Q: The target is an ASCH domain-containing protein: MTQSITTIYDDQLPTLLLALHPDATTAVLSGHKILEFRKRFFPRPFQAFVYTTGRGIQFFMRCGAAYQGPAATVAKLGTLVQHSNFAATMHYLGAGSTGIAVPIQATYRLTTTVTLADLRAVAPQVAVPQTYTFLDQPQRAELLTYLTQQSYDLHHQVDWHRRQPMVDALFS

The starting antibody Fv, numbered sequentially along each chain, is: VH: QVQLQESGAGLVKPSETLSLTCGVAGGSISSYFWSWIRQPPGKGLEWIGEIISRGRTNYNPSLKSRVTISVDTSKSQFSLKLSSVTAADTAVYYCAREEIYDNGFPYLAYWGQGTLVTVSS VL: DIQMTQSPSILSASVGDRVTITCRASQSSSVYLAWYQQKPGKAPTLVIYDATTLQSGVPSRFSGTESGTEFTLTISSLQPDDFATYYCQQLARPPYTFGQGTKLEIK

Folding the sequences together gives this model.
Amino acid sequence: MTQSITTIYDDQLPTLLLALHPDATTAVLSGHKILEFRKRFFPRPFQAFVYTTGRGIQFFMRCGAAYQGPAATVAKLGTLVQHSNFAATMHYLGAGSTGIAVPIQATYRLTTTVTLADLRAVAPQVAVPQTYTFLDQPQRAELLTYLTQQSYDLHHQVDWHRRQPMVDALFS
Amino acid sequence: QVQLQESGAGLVKPSETLSLTCGVAGGSISSYFWSWIRQPPGKGLEWIGEIISRGRTNYNPSLKSRVTISVDTSKSQFSLKLSSVTAADTAVYYCAREEIYDNGFPYLAYWGQGTLVTVSS
Amino acid sequence: DIQMTQSPSILSASVGDRVTITCRASQSSSVYLAWYQQKPGKAPTLVIYDATTLQSGVPSRFSGTESGTEFTLTISSLQPDDFATYYCQQLARPPYTFGQGTKLEIK
């Protein structure tokens, strides 16, 4: 059963384009990854089309406001809620640094990958973002319309309410 | 070169609603975060809240029960309403644009000139 | 909520002095901090964003630092135009609170 992204698109959220590596996309779509770790990122709630490096846009997701804190605190949240490797996360974030954990609230797998060539047919100057780009700016209206018309065939909702005690134990 | 200008009544009676409009010229109101900030005479700056052009808002919890920020994209304006005002709400009110760009952070690069609103009988 | 505590509240200095204003966040987080300058009767103007990056058009005598929860604004050789009130603002998460301000006065 397939539906258009238009049916679940929230007009009141910022819409980003952001990139993940293929293993991260696999982990998100399987439900194993519910936090995205970054050194710096957009701090507010958003929705996003996610470009898988080397492939194209493979899914849409909705994310909550980022958790921010010492790298160790952020890495520990990952261990508690998704069993991520604490040492690997710490290595990525950097000891003594501030870390970002973006909570993934819902995912919607596109029925067809939108390739970079497909994107450039609509918006010739589009590039894979370094961190993120805003799709809901006026100059990107045609690209955003094209992307929201894409169909999805799989939906997953993450239960952050059940995990809230773990978040509260680390962030107060 | 974006220009912001506050307008509205400079005198508001206690218990009534303070209502201000910020006109935006020289730039698009779409896809940006728009803020209201106030400053009581002789005092510091207080962030009131923000709105994304599509209607999502964040308000200062200290004011959340009384504040409404809205946007009218057809008029390139956004507005502040603060209900049930008291003398403590007397302040210079500023509108501002948060700069959000690819890989960037929000910060208030463009401010209106400010408008004094006095709450007095 | 993240509270921003500025110090000192008032700073008296002479032209040519090096001055430092400090802002401390109440929570162990954030690199998203801005500094603003405000002259009497005027709107604030942005001096530094991202804790350390100078806004276009701001003189190079202004600089910012960050270390953990502590942020500084330094003016290396104070000029007459620099006497104003300075505010920090955290932009990590709402409410996007300001420090209480530091008034920089002629000695």

A: All structures and binding outcomes here are computed, not measured.

Q: The first mutant takes VH asparagine 103 to aspartate, VH phenylalanine 105 to glutamate and VL serine 30 to leucine. Asn103 hydrogen-bonds to target Thr131 and Tyr132, Phe105 rests against target Arg40, and Ser30 grazes target Gln68 and Thr98. How would you describe the impact on binding?

A: Negative, most likely. No reliable pose emerges. Glutamate might seem to suit target Arg40, but any attraction apparently fails to offset the combined losses.

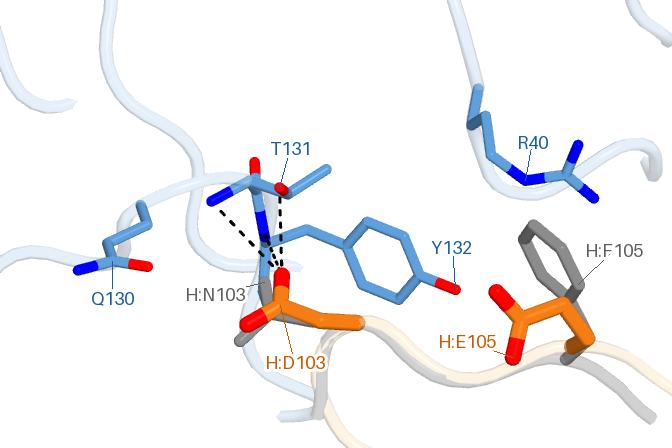
VH asparagine 103 to aspartate and phenylalanine 105 to glutamate, old side chains gray and new orange, with target Arg40, Thr131 and Tyr132 in blue. Each close-up shows one of several predicted models, with close polar atoms joined by dashes; a bond that most other predictions lack is treated as absent in the text.

Q: Is binding impaired by VH tyrosine 101 to leucine with VL tyrosine 32 to phenylalanine? Tyr101 brushes target Tyr132 and Phe134, while Tyr32 hydrogen-bonds to the backbone of target Phe41.

A: Yes, it's predicted to be impaired, and the pose is uncertain. Phenylalanine lacks the hydroxyl for that bond, which may contribute.

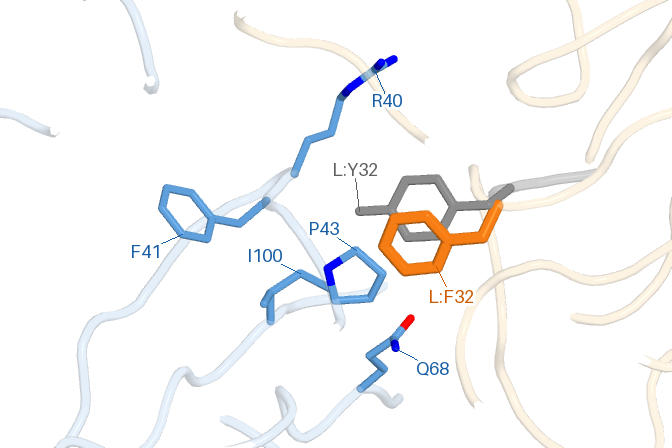
VL tyrosine 32 to phenylalanine, near target Arg40, Phe41 and Pro43.

Q: What's the verdict on VH glycine 55 to glutamine, VH phenylalanine 105 to methionine and VL serine 28 to valine? The originals respectively skim target Gln12, lean on Arg40 and touch Pro70.

A: Unfavourable, with much weaker predicted binding and no dependable placement. Replacing glycine could strain CDR-H2, but no single swap can be blamed.

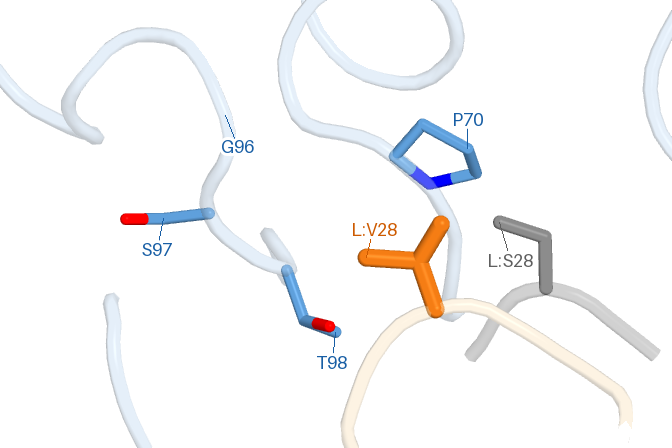
VL serine 28 to valine, near target Pro70, Gly96 and Thr98.

Q: Is VH serine 28 to glycine with VH phenylalanine 105 to lysine bad news? Ser28 only just reaches target Pro138, and Phe105 lies against target Arg40.

A: Yes, very bad news for predicted binding. The pose is unresolved, though lysine beside that arginine plausibly brings charge repulsion.

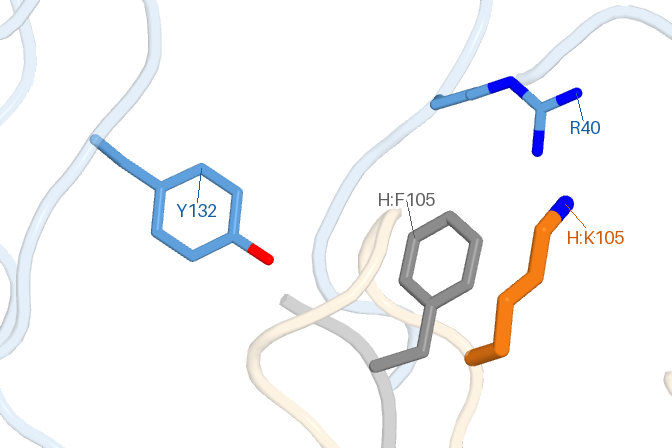
VH phenylalanine 105 to lysine, beside target Arg40 and Tyr132.

Q: Take VH arginine 56 to lysine, VH tyrosine 101 to leucine and VL arginine 93 to serine. Arg56 salt-bridges target Asp10 and contacts Gln12 and Leu13. Tyr101 lightly touches target Tyr132 and Phe134, as Arg93 does target Gln68. Would this mutant beat the template, our best design so far?

A: Probably not; it's expected to fall short. Lysine keeps the charge, and without a trustworthy pose the cause stays unclear.

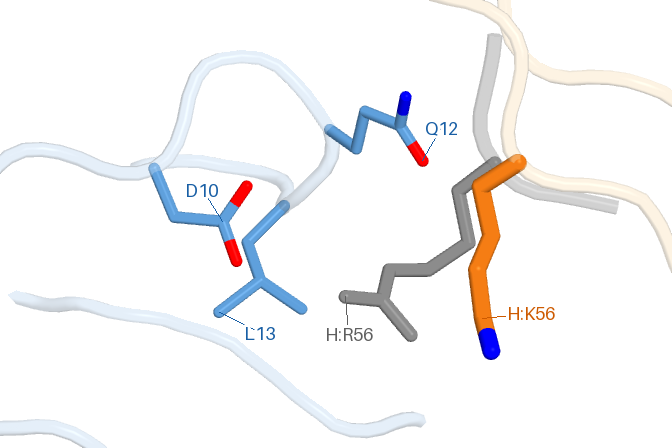
VH arginine 56 to lysine, with target Asp10, Gln12 and Leu13.

Q: Would I regret ordering VH aspartate 102 to histidine? This CDR-H3 aspartate touches target Thr133, hydrogen-bonds to the Phe134 backbone and salt-bridges Arg140.

A: Probably; computed binding gets far worse, with no settled pose. Histidine is bulkier and lacks the negative charge, so it likely disrupts that network. The starting design remains the template.

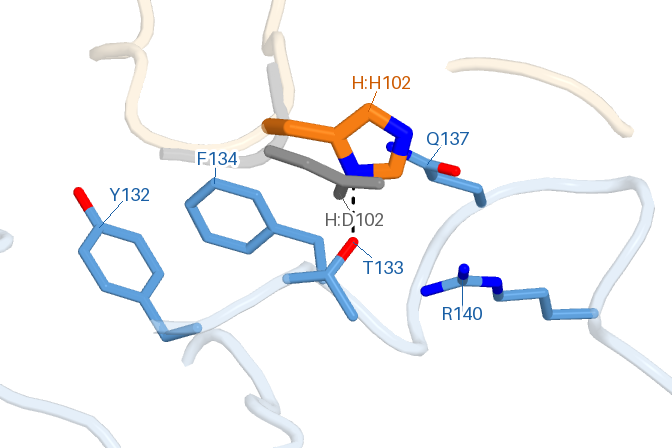
VH aspartate 102 to histidine, among target Thr133, Phe134 and Arg140.

Q: What's the impact of VH isoleucine 52 to phenylalanine, in CDR-H2? The isoleucine sits against target Pro14.

A: Strongly positive, the prediction says. Phe52 keeps that contact and reaches target Leu13, Phe134 and Asp136, suggesting that the ring fills space isoleucine leaves empty. VH Arg54 also moves its salt bridge from target Asp11 to Asp136, and the VH Tyr101 backbone gains a hydrogen bond to target Tyr132. This mutant becomes the template.

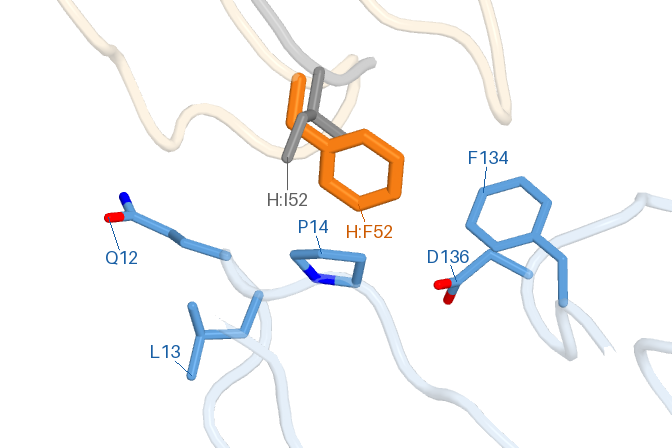
VH isoleucine 52 to phenylalanine, with target Leu13, Pro14, Phe134 and Asp136.

Q: Is binding impaired by VL valine 31 to serine? This CDR-L1 valine has no consistent target contact.

A: No, it's predicted to be preserved. Serine hydrogen-bonds to target Arg40, perhaps merely replacing a bond to water. The template keeps valine.

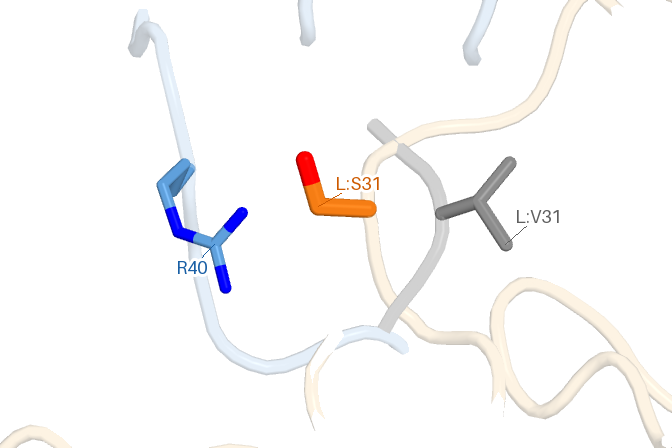
VL valine 31 to serine, beside target Arg40.

Q: What's the verdict on VH arginine 54 to tyrosine, glycine 55 to proline and arginine 56 to proline? The arginines pair with target Asp136 and Asp10 and lie along target Asp11 to Leu13; the glycine grazes target Gln12.

A: Very unfavourable, with far weaker modelled binding and no credible pose. Both positive charges disappear, and consecutive prolines may distort the loop.

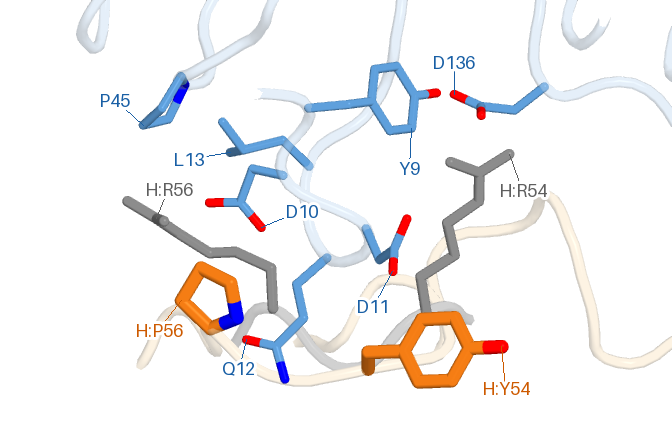
VH arginine 54 to tyrosine and arginine 56 to proline, overlaid on the template's pose near target Asp10, Gln12 and Asp136.

Q: Consider VH glutamate 50 to tyrosine, asparagine 103 to glycine and phenylalanine 105 to methionine. Glu50 salt-bridges target Arg44, Asn103 hydrogen-bonds to target Thr131 and Tyr132, and Phe105 meets target Arg40 and Phe41. Is that bad news?

A: No, it's good news for predicted binding, and all three swaps enter the template. Tyr50 lies against target Arg44 without the salt bridge, Gly103 keeps the backbone-to-backbone bond with target Tyr132, and Met105 retains phenylalanine's partners. VH Pro106 gains contact with target Arg44, while VH Tyr101 loses its backbone bond. CDR-H3 may settle more comfortably, but the contacts don't clearly explain the gain or single out a swap.

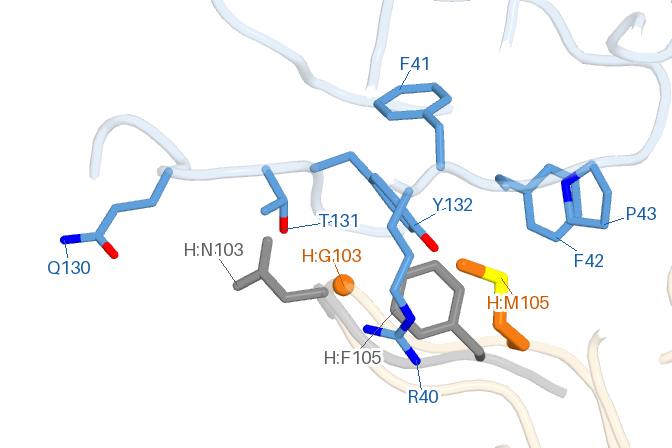
VH asparagine 103 to glycine and phenylalanine 105 to methionine, near target Arg40, Phe41, Thr131 and Tyr132.

Q: If built, would VH arginine 56 to tyrosine with VL serine 28 to arginine beat the template? Arg56 salt-bridges target Asp10, shares a backbone hydrogen bond with Gln12 and touches Leu13. Ser28 now only skims target Gly69 and Pro70.

A: Most likely, yes, by the prediction, so both carry forward. Tyr56 gives up the salt bridge, keeps the other contacts and adds target Pro45. Arg28 reaches target Pro70 and Thr98 and hydrogen-bonds to the Gly96 backbone, while VL Ser30 picks up target Ile100. Together, the broader contacts seem to outweigh the lost charge pair.

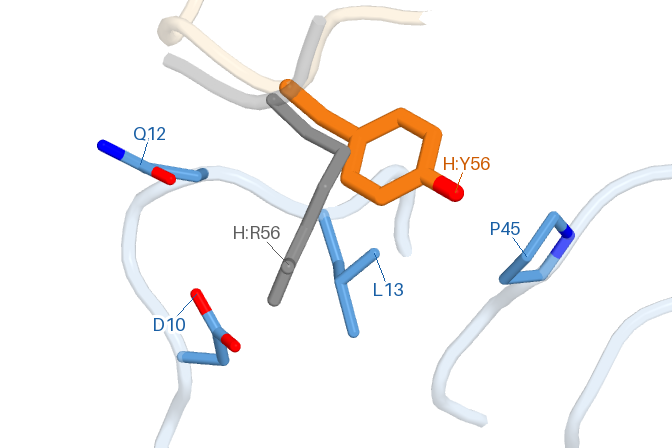
VH arginine 56 to tyrosine, with target Asp10, Gln12, Leu13 and Pro45.

Q: Is VH serine 31 to histidine something I'd regret ordering? This CDR-H1 serine hydrogen-bonds to the backbone of target Asp136 and touches Gln137.

A: Probably; predicted binding gets worse. Histidine hydrogen-bonds to target Asp136 but loses Gln137, and the VH Arg54 salt bridge shifts back to target Asp11. VH Tyr56 and VL Ser30 also lose packing against target Gln12 and Gln68, respectively. The larger ring may nudge the interface out of place.

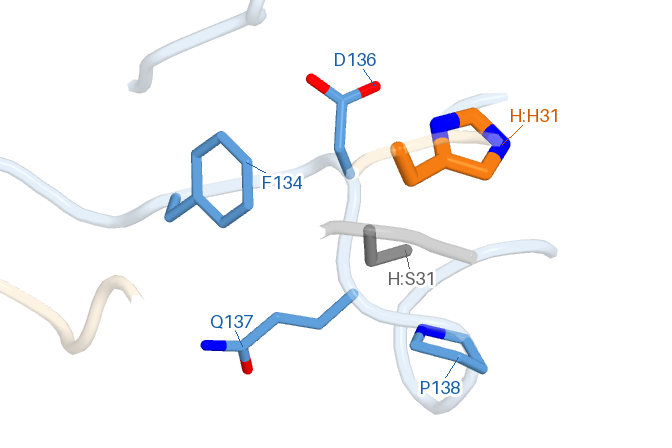
VH serine 31 to histidine, beside target Asp136, Gln137 and Pro138.

Q: How would you describe the impact of VH arginine 54 to asparagine with VL tyrosine 96 to tryptophan? Arg54 salt-bridges target Asp136 and contacts Asp11 and Gln12. Tyr96 presses against target Arg44 and hydrogen-bonds to it.

A: Strongly negative, as computed, with no convincing pose. Asparagine lacks the charge, and tryptophan adds bulk while dropping the hydroxyl; either could be responsible.

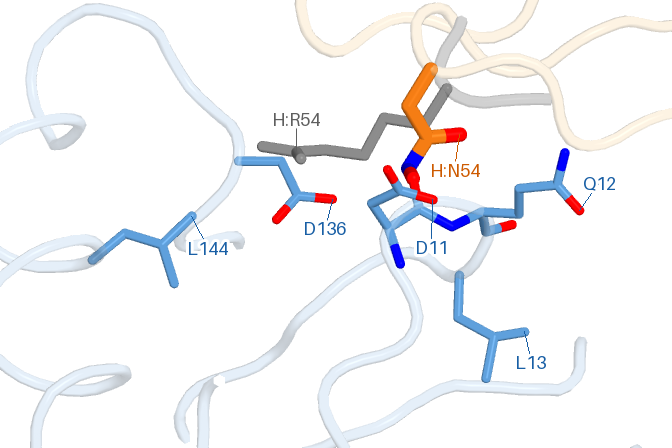
VH arginine 54 to asparagine, near target Asp11, Gln12 and Asp136.

Q: Is binding impaired by VH serine 31 to threonine, given serine's contacts with target Asp136 and Gln137?

A: No, it's expected to hold about level. Threonine loses the backbone hydrogen bond but nestles against target Asp136, Gln137 and Pro138, which may compensate. The template keeps serine.

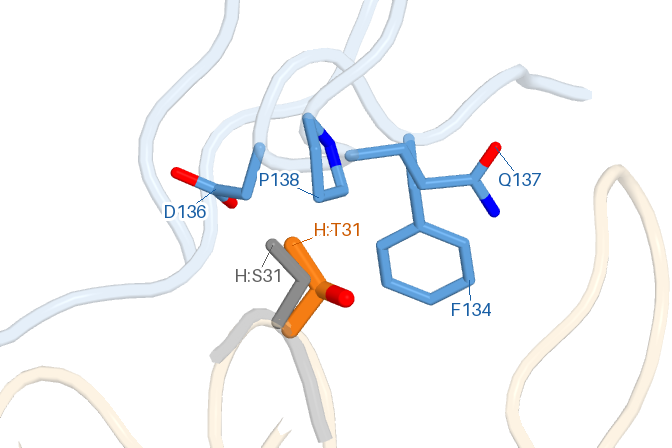
VH serine 31 to threonine, with target Asp136, Gln137 and Pro138.

Q: Which design comes out best overall?

A: The one with VH Tyr50, Phe52, Tyr56, Gly103 and Met105 plus VL Arg28, confidently placed and predicted to bind far better than the start: VH: QVQLQESGAGLVKPSETLSLTCGVAGGSISSYFWSWIRQPPGKGLEWIGYIFSRGYTNYNPSLKSRVTISVDTSKSQFSLKLSSVTAADTAVYYCAREEIYDGGMPYLAYWGQGTLVTVSS VL: DIQMTQSPSILSASVGDRVTITCRASQRSSVYLAWYQQKPGKAPTLVIYDATTLQSGVPSRFSGTESGTEFTLTISSLQPDDFATYYCQQLARPPYTFGQGTKLEIK

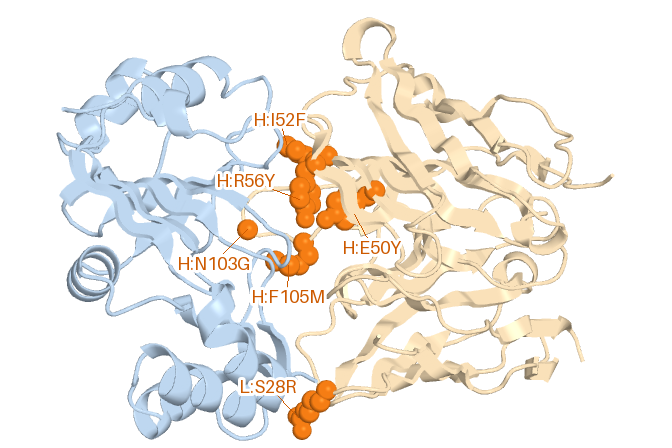
The final complex, target pale blue and binder pale orange, with side chains that differ from the start as orange spheres.

Q: What does this target want from a binder?

A: The predictions most clearly favour an aromatic ring at VH 52, against target Leu13, Pro14 and Phe134, and aspartate at VH 102, facing target Arg140. They also favour two sets whose members aren't separated: VH Tyr50, Gly103 and Met105, and VH Tyr56 with VL Arg28.

Around these, the modelled interface holds target Arg44 with VH Phe33, Tyr50 and Glu98 and VL Tyr96, target Arg40 with VL Tyr32 and Asp50, and target Asp136 with VH Arg54. VH 31 does best small, as serine or threonine.

The predictions argue against histidine at VH 31 or 102. Less certainly, since the swaps come in combination, they disfavour a charge at VH 105, replacing VH Arg54 or Gly55, and losing the hydroxyls of VL Tyr32 and Tyr96.